The binder covers a patch of strands and neighboring loops on a lipid/polyisoprenoid-binding YceI-like domain-containing protein from Gemmatimonadota. This surface mixes nonpolar side chains and glycines with a few charged residues.

Target sequence: MRTTYRFALLVPMLAACGTGPLDPGRFALDGAWLGRAYPLELSLQLEQDADNRVTGTGQLRRLEERLETAVSPSDPQALDTISIDTVVTGTVGFGVRGKWDHPSFQLRLTSEGFAGATYDATFIRADSIRGTLQGSGFTSPEIVIVRQSGGG

Starting binder, a 79-residue minibinder: NNENESIGGLPGGLIFKFAMELIKKAKSGKATKEDREMLKKYLRELKNKPIYEEFKEKFKEKYPDLYEEIMKEFEEEEQ

The predicted pose of the binder on its target:
């Protein structure tokens, strides 16, 4: 007793759903998030429960861009840059706890054996967040993170 | 010149955390040659920051044998 009318329902519902300011699915924190503010890269893997509590894990990585060069075909005394490689030179892992809020929220970051920090953040859009890491004796540059589709 | 180093430099508290993670990796015996070179870069960065003495105190307290080994090598190379 299955019908194909679900295509008709999807078309009107897509046009009507997903525009409400109180739609948590549109601005939810579930999923994988990744962003760079050279030389930092922030990644989060988050789960949001029915009470809007957020838990998860994350990493802060330090990056180094390295130039690969070759002798110029037009000048044997010169070097051309043929690629830019990115190498991870440091990693700190942490747990994440917080509460979903919109447009601004705070995630607490904890690591074993180290003082924790917060990620103080604001949604830019449903799939992007901007914020800063704040901890004892530091504040990061602003880091924009973007929701990763298809988590691998 | 110094403005470029400030703009490109990480806050001392973050460098502290990255360096301590590399030291932890060295304690576990899993640090690569590249990890050891990066630790020396972090020590050079920390050396120029007010947090350096606090870092050395924490390093010595938590990993005293590695402290003696690594800081001896670092200071010999920096002279």
């Amino acid at each position: 007793m299955r019908t194909t009318y679900r295509f008709a329902l999807l078309v009107p519902m897509l046009a009507a759903c997903g525009t409400g300011p109180l739609d948590p699915g549109r601005f939810a924190l579930d999923g994988a998030w990744l962003g760079r503010a050279y030389p930092l890269e922030l990644s989060l893997q988050l789960e949001q429960d029915a009470d809007n509590r957020v838990t998860g894990t994350g990493q802060l990585r330090r990056l180094e861009e390295r130039l690969e060069t070759a002798v110029s075909p037009s000048d044997p005394q010169a070097l051309d840059t043929i690629s830019i490689d990115t190498v991870v030179t440091g990693t700190v892992g942490f747990g994440v706890r917080g509460k979903w809020d919109h447009p601004s929220f705070q995630l607490r970051l904890t690591s074993e054996g180290f003082a924790g920090a917060t990620y103080d953040a604001t949604f830019i859009r449903a799939d992007s967040i901007r914020g800063t890491l704040q901890g004892s004796g530091f504040t990061s540059p602003e880091i924009v993170i973007v929701r990763q589709s298809g988590g691998g | 010149n110094n403005e470029n180093e400030s703009i490109g430099g990480l806050p001392g508290g973050l460098i502290f955390k990255f360096a301590m993670e590399l030291i932890k990796k060295a304690k576990s015996g899993k640090a690569t040659k590249e990890d050891r070179e990066m630790l020396k870069k972090y020590l050079r960065e920390l050396k120029n920051k007010p947090i350096y003495e606090e870092f050395k105190e924490k390093f010595k307290e938590k990993y005293p044998d590695l402290y003696e080994e690594i800081m001896k090598e670092f200071e010999e190379e920096e002279q």

All structures and binding effects described here come from computation rather than measurement.

The target's strands contribute L40, L60, R61, R62 and T89 through V92, while its loops contribute P39, F114 and F138. The binder meets them with a loop carrying L10 and P11, and with its second and third helices. Each mutant makes one edit to the parent, the best design so far, and replaces it only if predicted binding improves.

## Mutant 1: L14M

Provided L14M is present, the binder's hold on the target is predicted to loosen. In the parent, L14 on helix 2 rests against target L60 and F138. Methionine is also nonpolar, but unbranched and more flexible, so it may fill this space less snugly. The mutant has no reliable pose from which to read new contacts.

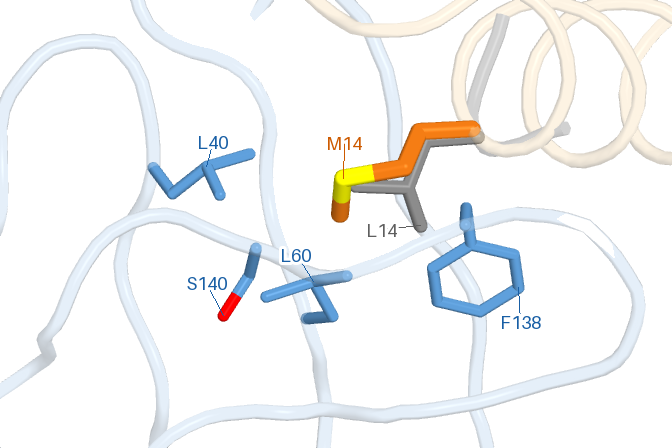
L14M near target L40, L60, F138 and S140, with the old side chain in gray, the new one in orange and target residues in blue. Dashes in these pictures mark polar contacts in a single prediction; the description keeps to bonds found in a majority of the models.

## Mutant 2: L14F

For the binder carrying L14F, predicted association is disfavored relative to the parent. A rigid ring replaces the leucine beside target L60 and F138, and the binder's placement becomes uncertain. With methionine also faring worse, shape seems to matter here beyond nonpolar character.

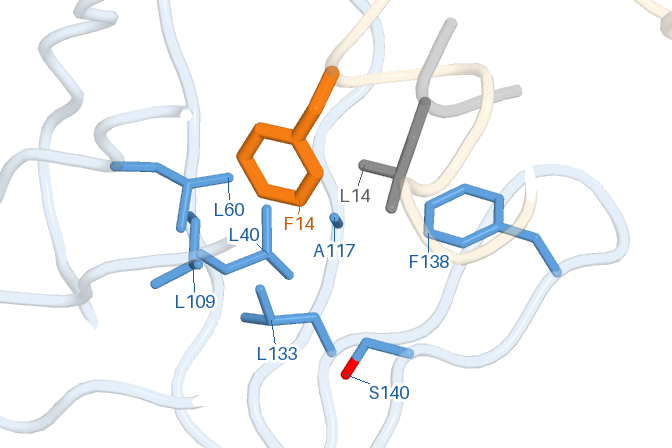
L14F among target L40, L60, L109, A117, L133, F138 and S140.

## Mutant 3: E45R

Applied to the parent, E45R disfavors binding in the model. Binder E45, on helix 3, forms a salt bridge with target R62. Arginine removes that pairing and plausibly adds repulsion between like charges, although no dependable pose emerges to show it.

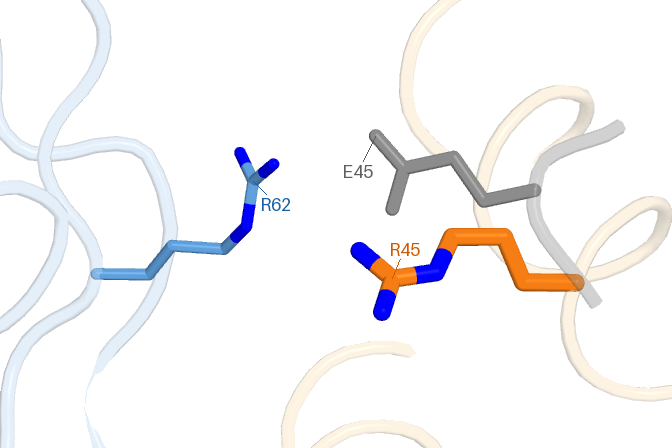
E45R beside target R62.

## Mutant 4: F18Y

Under F18Y, predicted affinity goes down. Binder F18, on helix 2, has the broadest footprint in the interface, touching target L40, L60, R61, R62, G90, T91 and V92. Tyrosine adds a hydroxyl that may lack room or a polar partner there. The modelled complex is too uncertain to tell which.

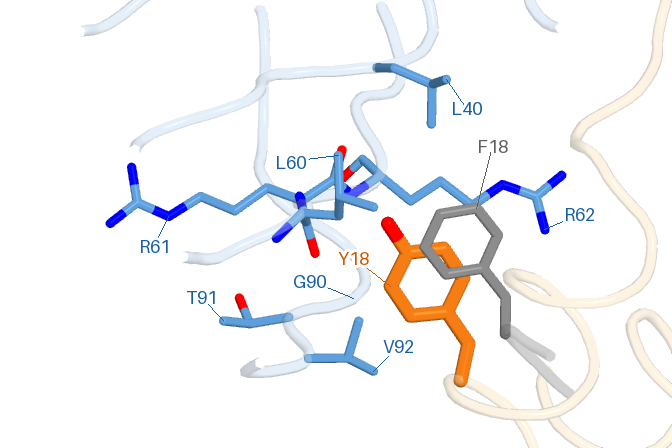
F18Y with target L40, L60, R61, R62, G90, T91 and V92.

## Mutant 5: L10N

Judged against the parent, L10N confers diminished predicted binding. From the binder's loop, L10 lies against target P39, L40 and R62. Asparagine is similar in size but polar, and probably a poor cover for this largely nonpolar spot. The mutant cannot be placed with confidence.

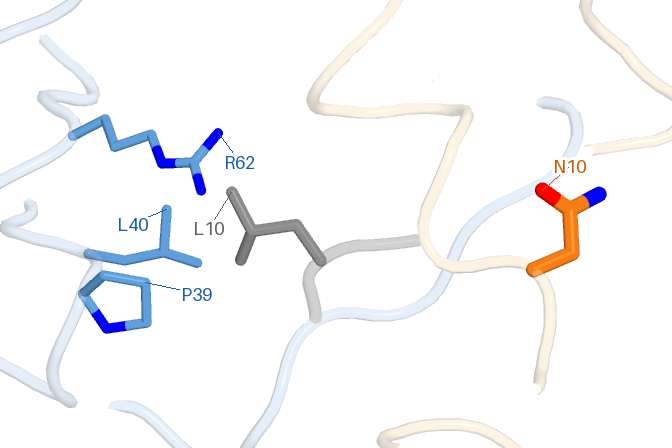
L10N, laid onto the parent's pose, near target P39, L40 and R62.

## Mutant 6: F18W

With F18W present, the binder's hold is expected to loosen. Tryptophan keeps an aromatic face but needs more room than phenylalanine between target L40, L60 and V92. Crowding is a reasonable guess, though there is no trustworthy pose to inspect.

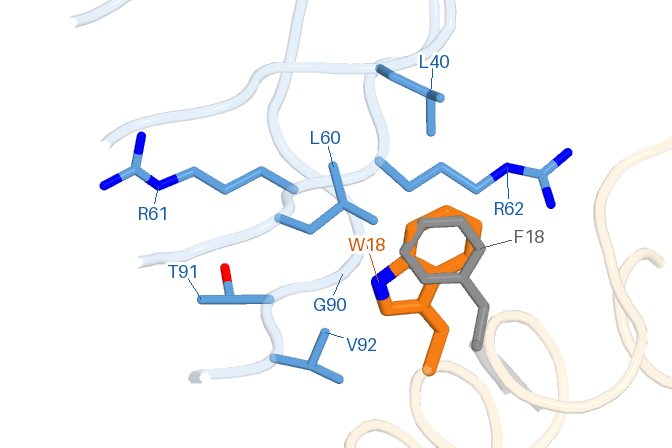
F18W with target L40, L60, R61, R62, G90, T91 and V92.

## Mutant 7: E21R

For the binder carrying E21R, the computed association is less favorable than the parent's. Binder E21, on helix 2, leans on target V92 without forming a salt bridge. Arginine changes both length and charge, and with the mutant's position unresolved, the contacts cannot say which matters.

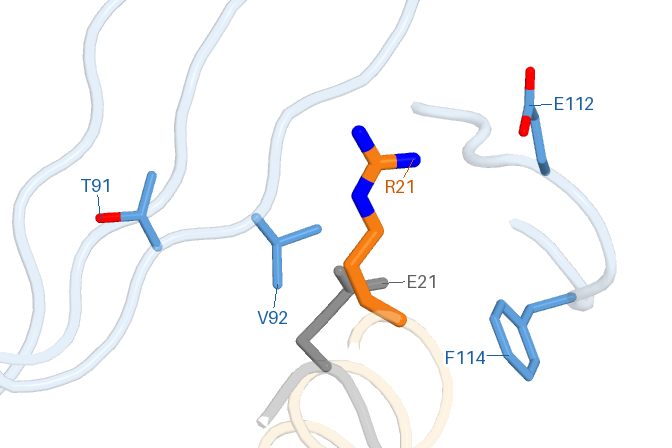
E21R near target T91, V92, E112 and F114.

## Mutant 8: M38I

Applied to the parent, M38I is predicted to favor binding. Binder residue 38, on helix 3, touches target T89 both before and after, so a change of partner does not explain the gain. The stiffer, branched isoleucine may sit more steadily against the threonine. This mutant becomes the parent.

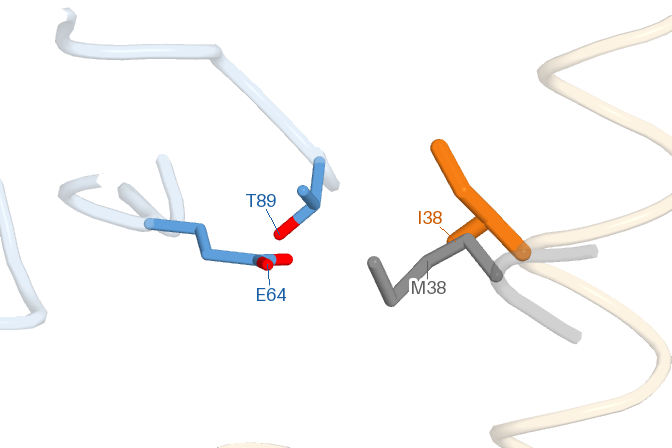
M38I near target E64 and T89.

## Mutant 9: L14I

Under L14I, predicted affinity drops sharply. In the current parent, binder L14 contacts target F138, whereas the mutant finds no convincing pose. Isoleucine has the same atoms but branches closer to the backbone, again suggesting that this site selects for leucine's shape. The parent keeps L14.

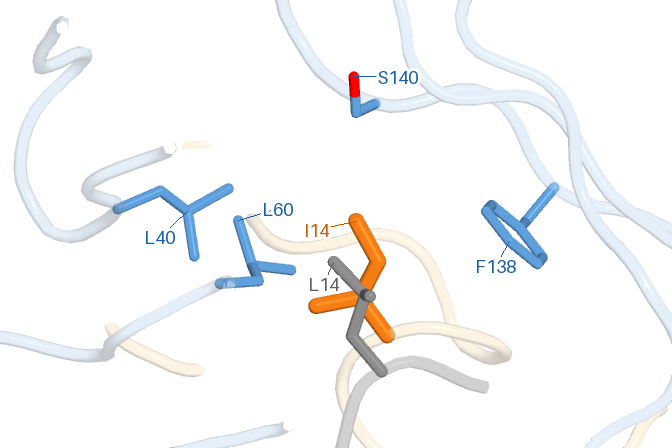
L14I near target L40, L60, F138 and S140.

## Mutant 10: K17M

Judged against the parent, K17M confers improved predicted binding. Binder K17, on helix 2, now rests on target F114. Methionine keeps that contact and also reaches V92 and F138. A long, uncharged side chain probably suits these nonpolar neighbors better than one ending in a charge. K17M is carried forward with M38I.

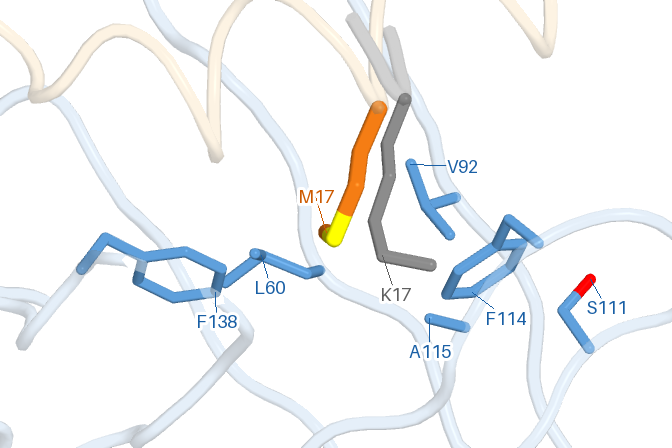
K17M among target L60, V92, S111, F114, A115 and F138.

## Mutant 11: E45D

Provided E45D is present, the modelled hold on the target loosens. Binder E45 pairs with target R62, but D45 makes no lasting contact with the target. Aspartate keeps the charge and is one carbon shorter. Together with E45R, this suggests that position 45 needs both negative charge and reach to engage R62.

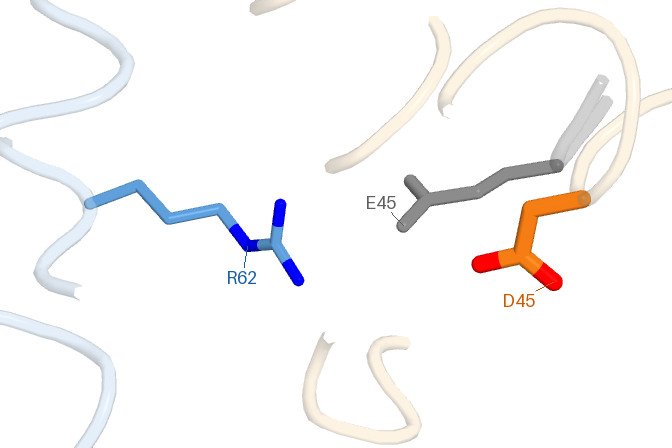
E45D beside target R62.

## Mutant 12: F18W in the current parent

For the binder carrying F18W alongside M38I and K17M, predicted association is strongly disfavored. Tryptophan touches the same target residues as phenylalanine and adds a hydrogen bond to the backbone of L60. These contacts do not account for the loss, which may reflect strain from the larger ring. An extra hydrogen bond is no guarantee of improvement.

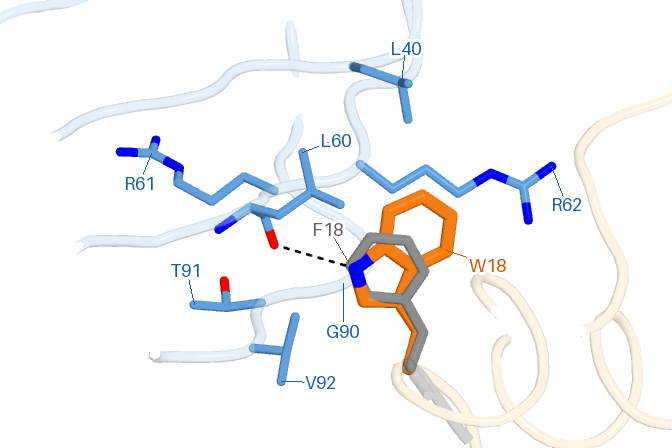
F18W in this background, with target L40, L60, R61, R62, G90, T91 and V92.

## Mutant 13: E21D

Applied to the parent, E21D disfavors predicted binding. Binder D21 keeps the contact with target V92 and adds T91, so lost partners are not the explanation. Since arginine also fares worse, glutamate may offer the best combination of length and charge among those tried.

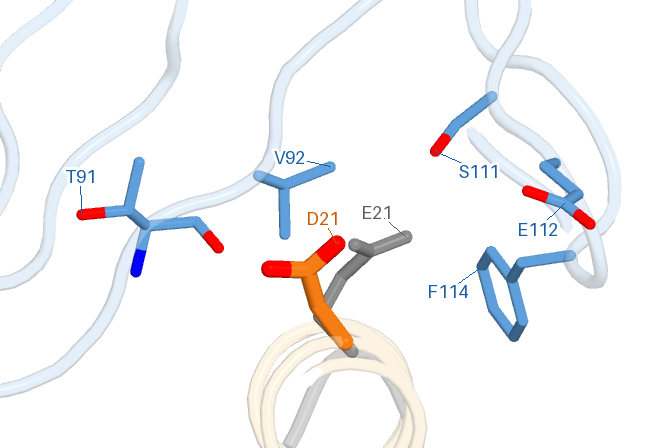
E21D near target T91, V92, S111, E112 and F114.

## Mutant 14: Y42D

Under Y42D, predicted affinity rises substantially. Binder Y42, on helix 3, lies against target R62 and hydrogen-bonds to the backbone of T89. Aspartate trades these for a salt bridge with R62. Elsewhere, binder E45 loses its own bridge to R62, and binder L14 gains contact with target S140.

The acidic partner of R62 thus moves by about one helical turn. Position 42 may present the charge better, and removing the bulky ring may help the binder settle. Y42D joins M38I and K17M in the parent.

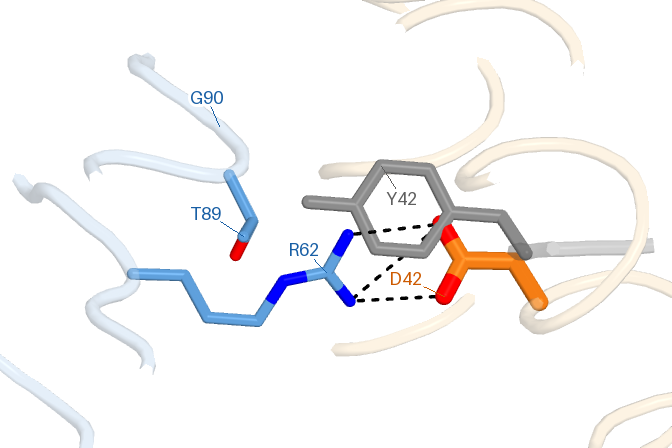
Y42D with target R62, T89 and G90.

## Mutant 15: E3F

Judged against the parent, E3F confers essentially no change in predicted binding. Binder position 3 lies in a loop near the start of the chain, and neither side chain makes a persistent target contact. The ring apparently has nothing to pack against, and the parent retains E3.

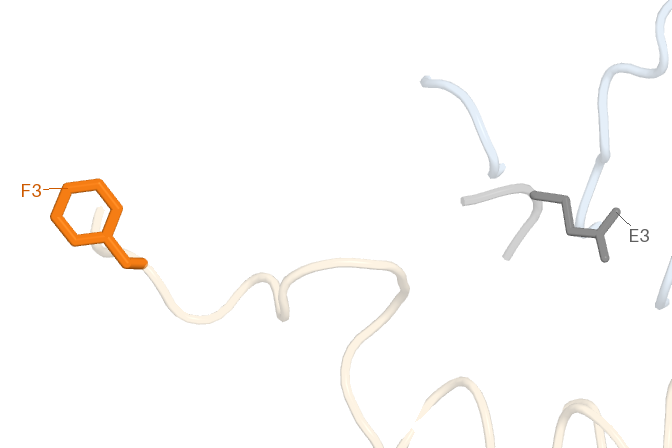
E3F, with the old binder laid onto the new pose and no target residue close enough to draw.

## Mutant 16: F18L

With F18L present, the binder's hold is predicted to loosen. Leucine still touches target R62, G90 and V92, but gives up L40, L60, R61 and T91. It seems too small to span the site that phenylalanine fills, so F18 stays.

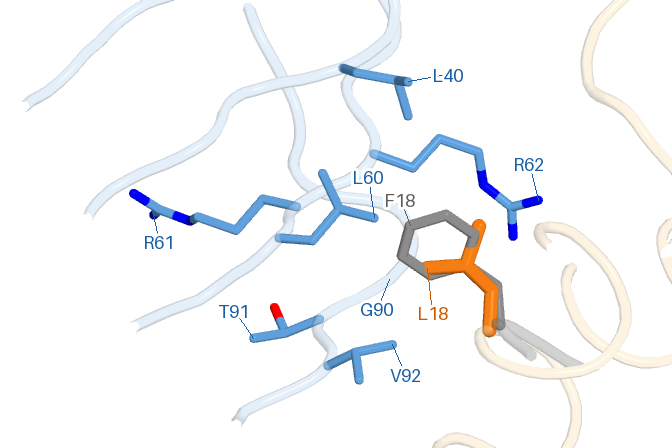
F18L with target L40, L60, R61, R62, G90, T91 and V92.

## Mutant 17: K62Q

For the binder carrying K62Q, predicted association is about on par with the parent. Binder K62, on helix 4, only grazes target E112 and G113, and glutamine makes no stable contact. A salt bridge appears between binder K41 and target E64, without a clear net benefit. Position 62 looks peripheral, and the edit is not kept.

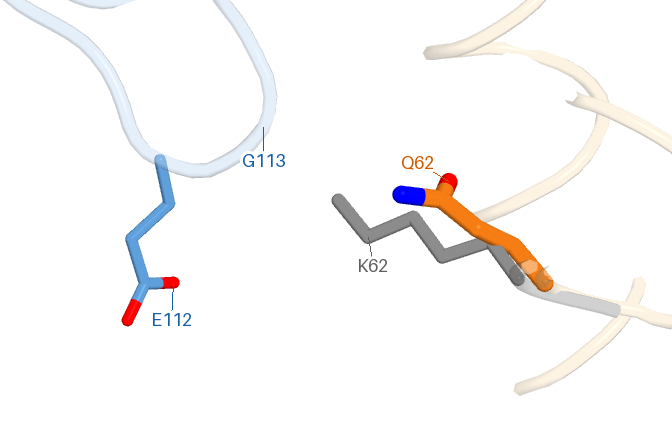
K62Q on the binder, near target E112 and G113.

## Mutant 18: F18V

Applied to the parent, F18V heavily disfavors binding in the model. Valine retains only target R62 and G90 from phenylalanine's contacts, while binder L14 loses target S140 and picks up L40. Valine falls further than leucine, consistent with an even emptier site. With the larger rings also worse, a close fit to phenylalanine is the likely explanation.

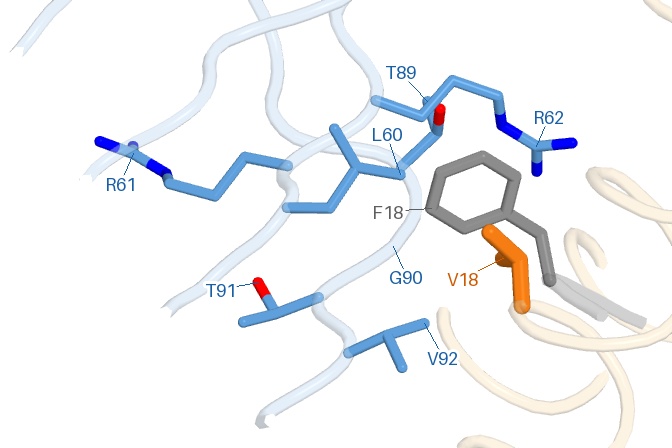
F18V with target L60, R61, R62, T89, G90, T91 and V92.

## Mutant 19: Y67F

Under Y67F, predicted affinity holds roughly steady. Binder position 67, on helix 5, has no sustained contact with the target as either residue, so removing the hydroxyl plausibly matters little. The parent is unchanged.

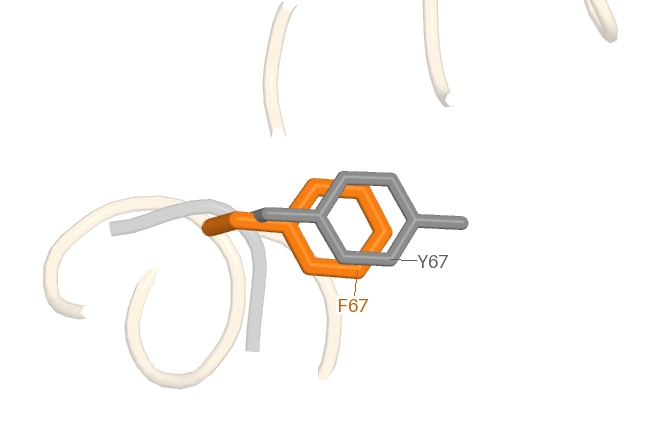
Y67F, with no target residue close enough to draw.

## The resulting design

The best design is mutant 14, which combines M38I, K17M and Y42D. It is predicted to bind far better than the starting design, and its interface is modelled with confidence.

Final sequence: NNENESIGGLPGGLIFMFAMELIKKAKSGKATKEDREILKKDLRELKNKPIYEEFKEKFKEKYPDLYEEIMKEFEEEEQ

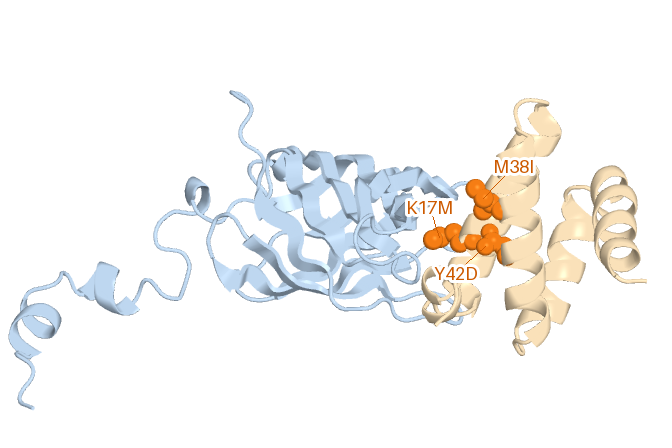
The final complex, with the target in pale blue, the binder in pale orange and side chains that differ from the start as orange spheres.

## What this target wants from a binder

The predictions favor a closely fitted nonpolar center. Binder position 18 prefers phenylalanine, spanning target L40, L60 to R62 and G90 to V92. Around it, the favored side chains are leucine at 10 against target P39, L40 and R62, leucine at 14 against F138 and S140, methionine at 17 against V92 and F114, and isoleucine at 38 against T89. Glutamate is preferred at 21, beside target V92, for reasons the contacts leave open.

The predictions also favor an acidic partner for target R62, best supplied by aspartate at binder position 42. The final model adds salt bridges from binder K24 to target E112 and from binder E34 to target R66, and binder P11 rests on target F138, but no edit tests these positions.

On the same computed evidence, avoid enlarging or shrinking F18, reshaping L14, putting a polar residue such as asparagine at 10, or replacing E21 with arginine or aspartate. While E45 is the partner of target R62, avoid shortening it or reversing its charge. The edits tried at binder positions 3, 62 and 67, at or beyond the rim of the interface, offer no clear predicted gain.